# Reading a nanobody interface on a fatty acid degradation enzyme

The target is a fatty acid degradation enzyme from Succinimonas, and the sequence used here may be only one domain of it. The binder is a nanobody of 124 residues. All structures, contacts and binding outcomes below were computed, and none was measured in a lab. Whether any of these designs really binds is unknown.

Target: MKKFPDILKTVKSSRELKLILNIGKDLAWFEGHFPEMAILPGMVAVFWTEEYLRIYFAPNAAIKSVDNVRFMHPIFPDSVVELDIAISPETKTLHFKFCDPDSPDIWIYSSGVLRVV

Starting nanobody: QVQLQESGGGLEQAGDSLRLSCAASGLTLGSYYVGWFRQAPGKEREFVAYISRKGSVTYYTNSVKGRFTISRDNAKNTVYLQMNSLKPEDTAVYYCAREVYVPDDGGYYWSFYWGQGTQVTVSS

Predicted complex (target, then binder):
């Protein structure tokens, strides 16, 4: 079962990551969520952010809390979305934003500030 | 009304196994993705495991991978957490939760509806 999107483009610096993602309809996370309208579950944004934190910055890191996440717009199957991640090792925090790559400051799907261990 | 009721917590020794249950009343739990979370004293509530509506997709925090298994039996309206190879650091109140989407100005919050919690204590 496919759990992660295809990465179309990666731009990385020491503390920032921008990914352009293809959110294919074949992702297992769309199964049954919801029968009348497929949308990506909110927690999946956090799961993907955690995985990319480990891949690109800190292999042993984990997201500690999920209390500061907002979900403004649903992500539909076959969307192309941008994921922006900014880490702050000094405060052990991570900022993430899922957005429209063509309008990244205007159309935001979800965002949050997460504590990292 | 609508309630999530965790059960199965207790006092265990390191290396023991324990199974938690999350049963729902007033709703069909099979209509929701469900997660297990835990909170140790003085710490923030942390994610443990997550399961899709039919159980086909799961996700675990790294510290429990290979030891804990989330599962569900939708005919019994129940979600489970099988905890093997328990460690003292697994000591916490364990909560089940289902997703809630709440409308807000120009969008909606993603949030959780939480159960009451069940205590797991693991001694060395």
């Amino acid at each position: 079962m496919k759990k992660f999107p295809d990465i179309l483009k990666t731009v990385k610096s020491s503390r920032e990551l921008k990914l352009i993602l293809n959110i294919g309809k074949d992702l297992a996370w769309f199964e049954g969520h919801f029968p009348e309208m497929a949308i990506l579950p909110g927690m999946v944004a956090v799961f993907w952010t955690e995985e990319y934190l480990r891949i690109y910055f800190a292999p042993n890191a984990a997201i500690k809390s999920v209390d500061n996440v907002r979900f403004m717009h649903p992500i539909f199957p076959d969307s192309v979305v941008e994921l922006d991640i900014a880490i702050s090792p000094e405060t052990k925090t991570l900022h993430f934003k899922f957005c429209d790559p063509d309008s990244p400051d205007i159309w935001i799907y979800s965002s949050g500030v997460l504590r990292v261990v | 009304q609508v309630q999530l009721q965790e059960s199965g917590g207790g006092l265990e020794q390191a290396g023991d196994s324990l199974r938690l249950s999350c049963a729902a009343s007033g709703l069909t739990l099979g209509s929701y993705y469900v997660g297990w979370f835990r909170q140790a004293p003085g710490k923030e509530r942390e994610f443990v495991a997550y399961i899709s509506r039919k159980g086909s997709v799961t996700y675990y925090t790294n510290s429990v991978k290979g030891r804990f298994t989330i599962s569900r039996d939708n005919a019994k309206n129940t979600v489970y957490l099988q905890m093997n190879s328990l460690k003292p650091e697994d000591t916490a109140v364990y909560y089940c939760a289902r997703e809630v989407y709440v409308p807000d100005d120009g969008g909606y919050y993603w949030s959780f509806y939480w159960g009451q919690g069940t205590q797991v204590t693991v001694s060395s």

Numbering is sequential along each chain, so the nanobody positions do not follow an antibody scheme.

The site on the target combines a greasy surface (A28, W29, P41, M43, F47, F71, M72, P74) with acids at E31, E50 and E51, and a lysine at K3. In the starting model, CDR2 lay along W29, E31 and F47, while CDR3 covered the stretch from H33 to M43 and reached F71 and P74. Each step below was compared with the incumbent, meaning the best design up to that point.

## CDR3 over the 33–42 stretch and P74

The first step made two mutations, Y101Q + Y108L, and was predicted to strengthen binding by a wide margin, so both were carried forward. Y101 had packed on the target's H33 and F34 and hydrogen-bonded to the backbone of G42; Q101 touched only I39. L108 kept Y108's packing on P74 and added I39. Leucine is a good match for such greasy neighbors, which may have helped, but the two changes were not separated.

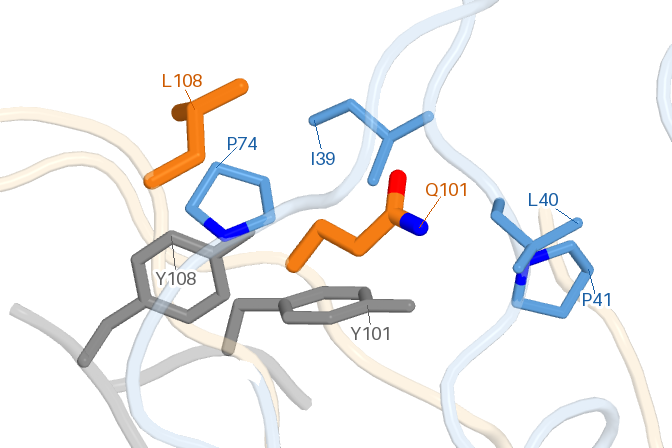
Close-up of Y101Q + Y108L, with the old binder laid onto the new pose: old side chains gray, new ones orange, and target residues I39, L40, P41 and P74 blue. These views use one predicted model apiece and draw its polar contacts as dashes; a bond that most other predictions lack is treated as absent in the text.

## CDR1 and CDR2 around W29

Next came Y33A + V57F, and predicted affinity was far lower, so the incumbent stayed. Y33, in CDR1, had hydrogen-bonded to the backbone of the target's W29 and packed on P41; A33 kept only the packing. F57, in CDR2, touched the same K3, A28 and W29 as V57 had. The loss of the tyrosine's hydrogen bond is a plausible part of the drop, though the larger side chain at 57 could also have contributed.

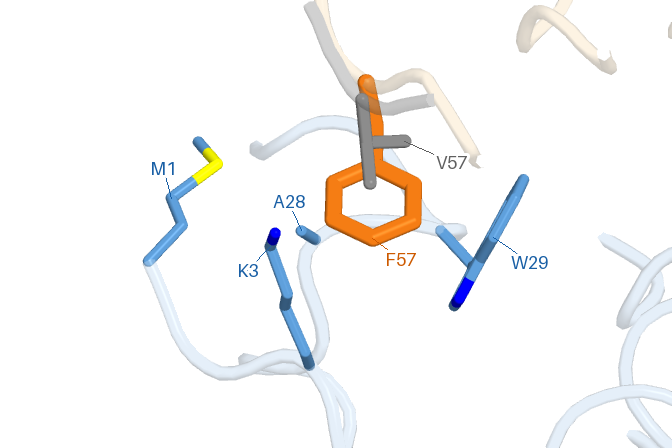
Close-up of V57F, with target residues M1, K3, A28 and W29.

## W110 and the strand at F71

W110L was tested alone, and the predicted effect was negative; the incumbent was kept. This CDR3 tryptophan had packed on the target's G42, M43 and F71. L110 still reached M43 and F71, but the whole pose shifted, bringing it to V66 and V69 and giving up G42. Leucine is smaller and not aromatic, so it probably filled this broad surface less well.

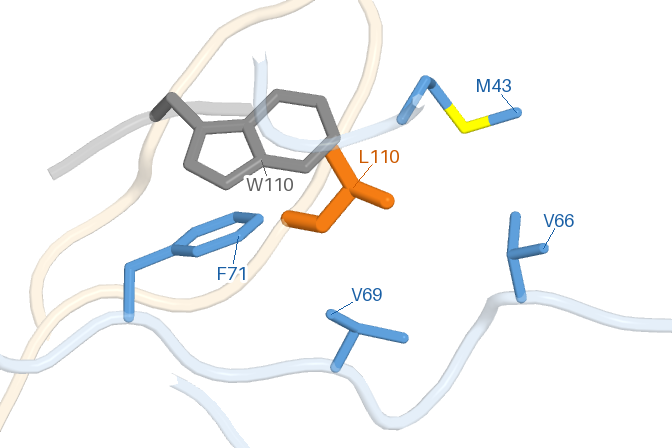
Close-up of W110L, with the old binder laid onto the new pose and target residues M43, V66, V69 and F71.

## The CDR2 turn over E31

Y50R + G55R was predicted to weaken binding severely, and neither mutation was kept. Y50 had sat among the target's W29, M43 and F47, while G55 made only slight contact with E31. The model gave no reliable placement for the variant, so its contacts can't be read. A charged arginine is likely a poor substitute for an aromatic ring in so greasy a pocket, but the second arginine may share the blame.

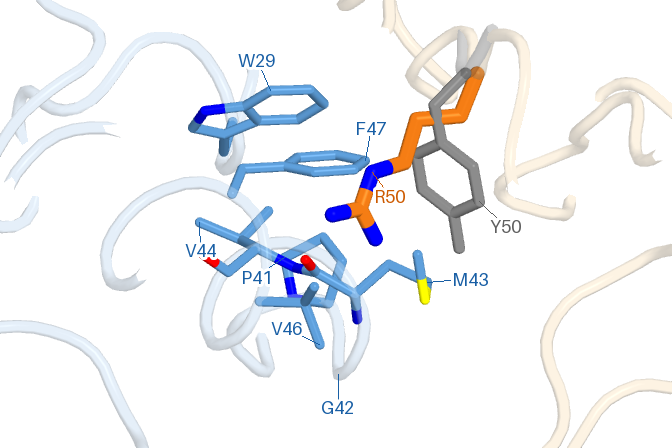
Close-up of Y50R, with the variant laid onto the earlier design's pose and target residues W29, P41, M43 and F47 among those drawn.

For S52R + Y109L, predicted affinity again fell steeply, leaving the incumbent in place. S52 had hydrogen-bonded to the target's E31 and packed against it; Y109, in CDR3, had only grazed F71. This variant also lacked a trustworthy pose. Arginine is much bulkier than serine and may not have fitted there, although the step cannot separate the two positions.

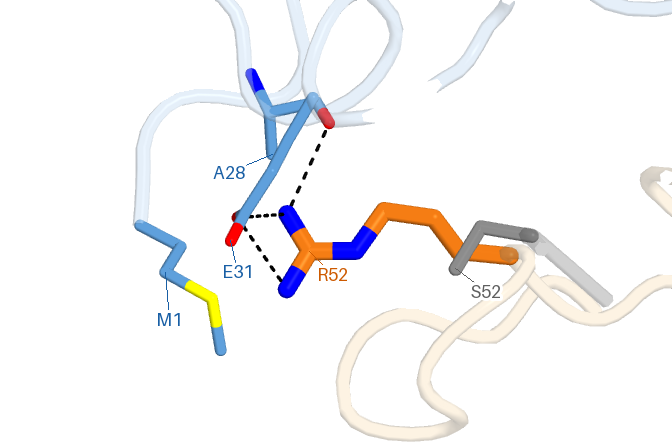
Close-up of S52R, with target residues M1, A28 and E31.

R53K, a single mutation, was predicted to strengthen binding, and K53 joined the incumbent. The residue's direct contact did not change: its backbone hydrogen-bonded to the target's E31 before and after. Around it, Y33 and S52 now packed on W29, and the side chain of the binder's K54 hydrogen-bonded to E31's backbone, while L108 lost its packing on I39 and P74. The swap preserved the positive charge near an acid, but the contacts do not show clearly why lysine scored above arginine.

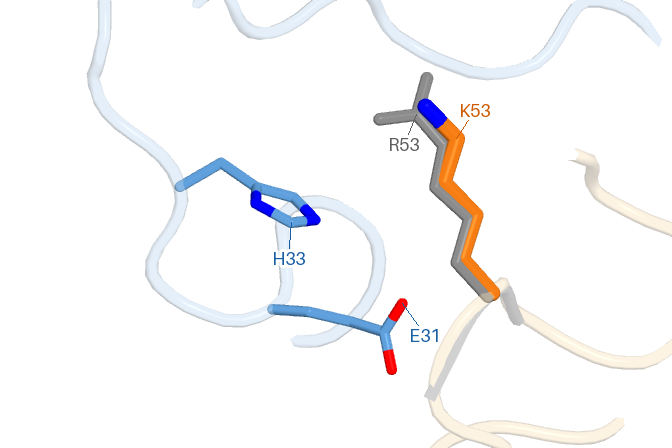
Close-up of R53K, with target residues E31 and H33.

## CDR2 positions 54 to 57, with CDR3 position 109

V57P + Y109Q came next; predicted affinity was lower, and the incumbent held. P57 kept V57's packing on the target's K3, A28 and W29 and added M1. Y109 had by now paired with F71 backbone to backbone and packed on M72, H73 and P74, whereas Q109 had no lasting contact. Proline's rigidity may have suited CDR2 poorly, but the pairing leaves the cause open.

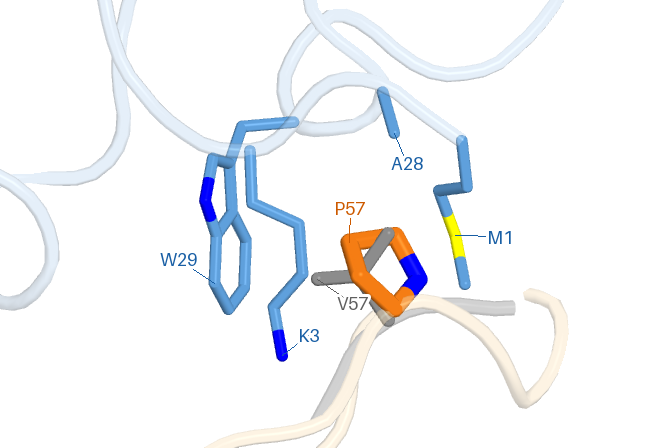
Close-up of V57P, with target residues M1, K3, A28 and W29.

S56G + F112R was predicted to weaken binding by a large amount, so both were dropped. S56 had hydrogen-bonded to the target's E31 through both its backbone and its side chain, and F112, in CDR3, had packed on M43 and F71. The new pose was too uncertain to interpret. Glycine has no side chain to offer E31, and arginine brings charge to a greasy spot; either could have hurt.

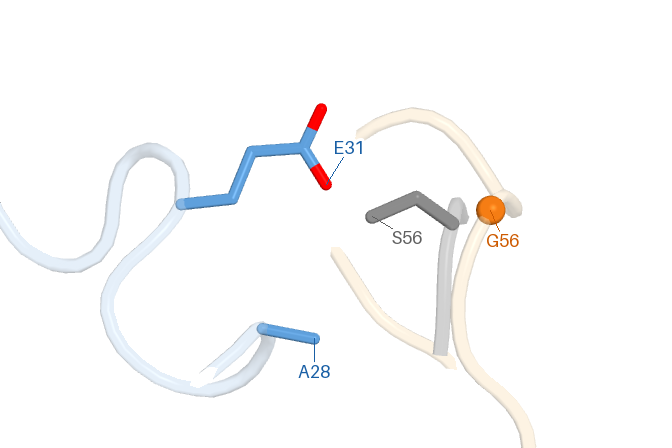
Close-up of S56G, with target residues A28 and E31.

With K54Y + Y109P, the predicted effect was strongly negative, and the incumbent remained. K54 had made hydrogen bonds to the target's E31 with its backbone and side chain, besides packing on it. Y109 had its backbone pairing with F71 and its packing on M72, H73 and P74. No dependable pose emerged for the pair. Losing a positive charge beside the acidic E31 is one likely cost, with the proline's share unknown.

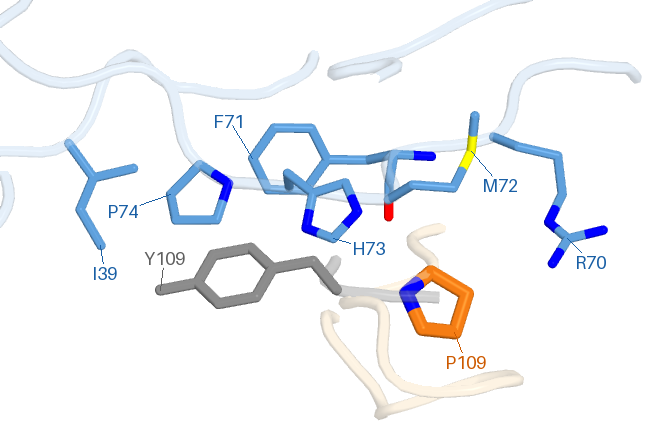
Close-up of Y109P, with target residues I39, R70, F71, M72, H73 and P74.

S56R + Y109W left predicted affinity essentially unchanged, and the incumbent was retained. R56 kept the backbone hydrogen bond to the target's E31, but its side chain now bonded to E31's backbone. W109 gave up the backbone pairing with F71, held on to M72, H73 and P74, and added I39. One aromatic side chain replaced another at 109, which may be why so much of the packing survived.

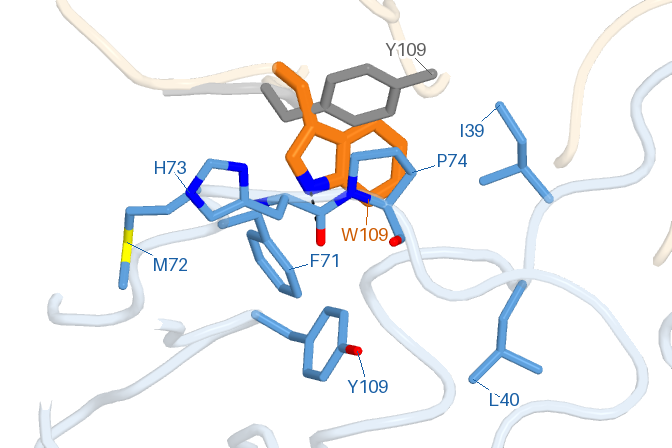
Close-up of Y109W, with target residues I39, M72, H73 and P74 among those drawn.

V57A + Y109R was predicted to strengthen binding, and both mutations were carried forward. A57 still packed on the target's A28 and W29 but let go of K3, and R109 had no steady partner. Elsewhere, Y50 packed on W29, G55's backbone hydrogen-bonded to E31, and L108 paired with M72 backbone to backbone, while the salt bridge from the binder's E46 to K64 disappeared. A smaller residue at 57 may have let CDR2 settle more closely, but the gain cannot be assigned to either mutation.

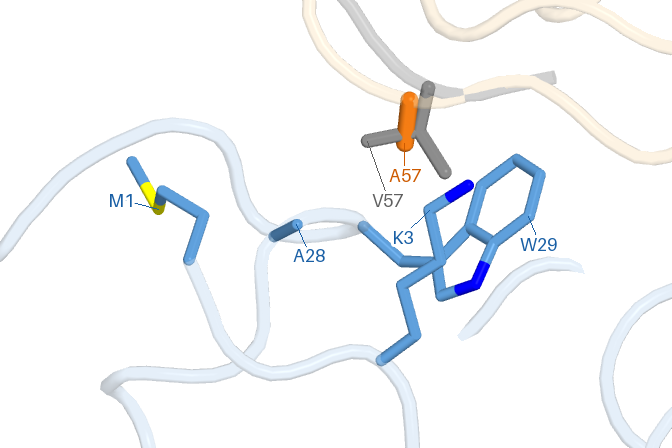
Close-up of V57A, with target residues M1, K3, A28 and W29.

## The CDR3 aromatics at 110 and 112

W110Y + F112W was predicted to weaken binding sharply, and the incumbent stood. The contacts looked healthy: Y110 kept the target's G42 and F71 and added P41, and W112 packed on M43 as F112 had. Tyrosine is smaller than tryptophan and tryptophan larger than phenylalanine, so the fit may have suffered at either position, but the listed contacts do not explain so large a drop.

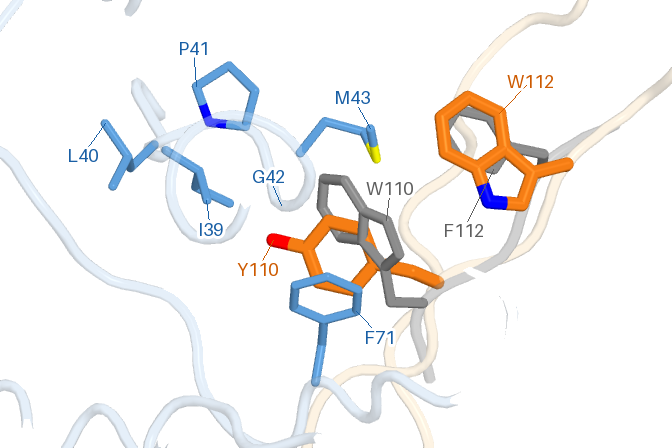
Close-up of W110Y + F112W, with target residues I39, L40, P41, G42, M43 and F71.

## Y59 beside E50 and E51

A57E + Y59Q brought a much lower predicted affinity, and neither was kept. E57 gained a salt bridge with the target's K3 while still packing on A28 and W29. Y59 had packed on W29, F47 and E51 and hydrogen-bonded to E50 and E51; Q59 bonded to K3 instead and kept only W29 and F47. The new salt bridge evidently did not make up for the rest, and the lost bonds to the two acids are a reasonable suspect.

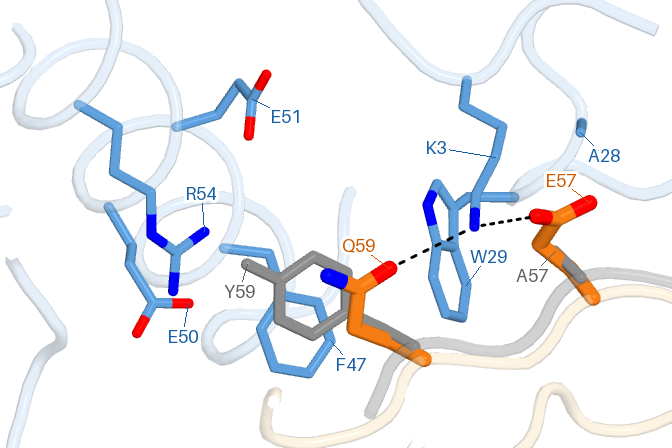
Close-up of A57E + Y59Q, with target residues K3, A28, W29, F47, E50, E51 and R54.

K53F + Y59E had a strongly negative predicted effect, so the incumbent was unchanged. F53 kept its backbone hydrogen bond to the target's E31 and packed on G32 and H33. E59 formed a salt bridge with K3 and stayed on W29 and F47, but lost its contacts with E50 and E51. Placing a third acid near those two probably caused repulsion, though K53F may also have cost something.

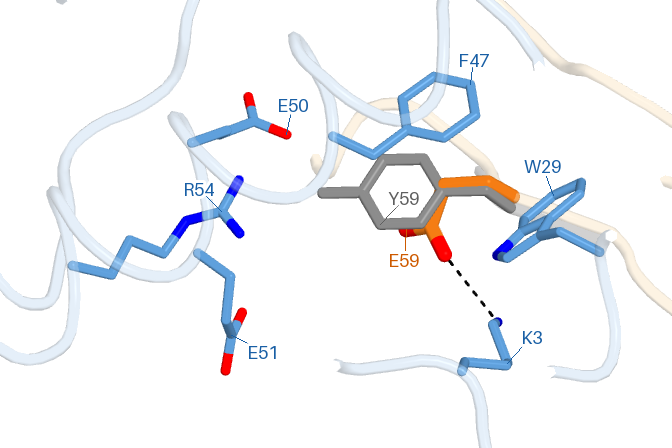
Close-up of Y59E, with target residues K3, W29, F47, E50, E51 and R54.

T58I + Y59L was also predicted to weaken binding greatly, and was set aside. T58 had hydrogen-bonded to the target's K3 through its backbone, and Y59 had the same contacts with W29, F47, E50 and E51 as before. The variant's pose was too unsure to read. Leucine's side chain cannot hydrogen-bond to the acids, which may account for part of the loss.

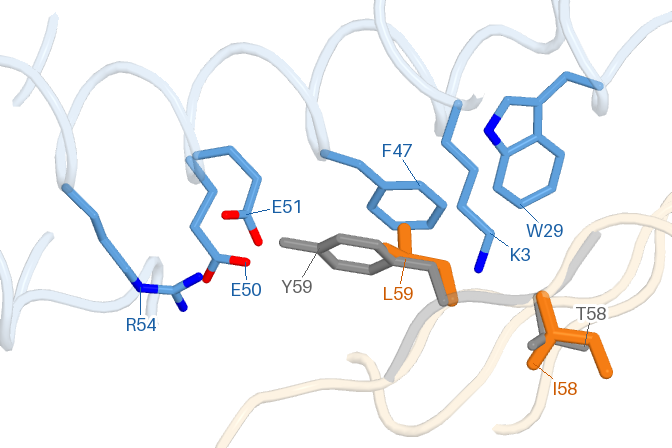
Close-up of T58I + Y59L, with the variant laid onto the earlier design's pose and target residues K3, W29, F47, E50, E51 and R54.

## Position 101 at the edge of CDR3

Q101V, made alone, was predicted to weaken binding, and Q101 was kept. Both side chains only skimmed the target's I39, so direct contact explains little. The visible difference was nearby, where L108 lost its backbone pairing with M72. Valine is less polar than glutamine, which may matter at an edge with so little to pack on, but that is a guess.

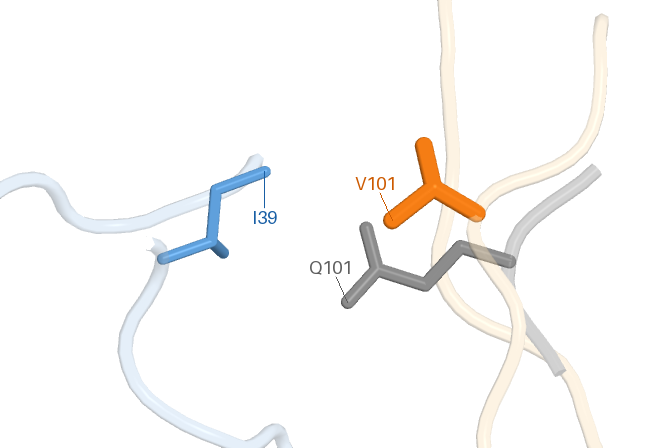
Close-up of Q101V, with target residue I39.

The best design overall was therefore the one carrying Y101Q, Y108L, R53K, V57A and Y109R, with predicted affinity far higher than the start.

Final nanobody: QVQLQESGGGLEQAGDSLRLSCAASGLTLGSYYVGWFRQAPGKEREFVAYISKKGSATYYTNSVKGRFTISRDNAKNTVYLQMNSLKPEDTAVYYCAREVQVPDDGGLRWSFYWGQGTQVTVSS

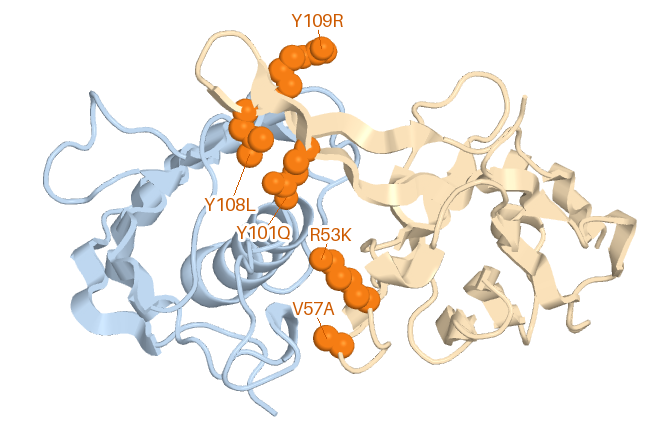
The whole final complex, with the target pale blue, the binder pale orange, and the side chains that differ from the start shown as orange spheres.

## What this target wants from a binder

The predictions favor a CDR2 that wraps around the target's E31. In the final model, residues 53 to 56 all hydrogen-bond to it through their backbones, and S52 and S56 add side-chain bonds. Small polar residues suit 52 and 56, although arginine at 56 was tolerated alongside Y109W. Lysine is favored at 53, the one gain here that came from a single mutation, and lysine at 54 also looks worth keeping.

Aromatic residues carry the greasy part of the site: Y33 and Y50 near W29, Y59 between W29 and F47, W110 on G42 and F71, and F112 on M43. The clearest evidence is for W110, where leucine alone was worse. Y59 should probably stay, since glutamine, glutamate and leucine all came with large predicted losses, each alongside another mutation. The case for Y33, Y50 and F112 also rests on paired changes.

At 57, alanine belongs to the best design, while phenylalanine, proline and glutamate all appeared in weaker ones, so a small, uncharged residue is the safer choice. Glutamine is favored over valine at 101, and leucine at 108 fits the surface near M72 and P74. Position 109 is harder to read: arginine came with a gain and tryptophan with no change, but leucine, glutamine and proline came with losses, always in company.

What to avoid, on these predictions, is charge in the pocket formed by W29, M43 and F47, more acid near E50 and E51, and trading a well-packed aromatic for one new salt bridge. One possible weak spot remains in the final model, where the binder's E44 lies close to the target's D67, two like charges that no step tested.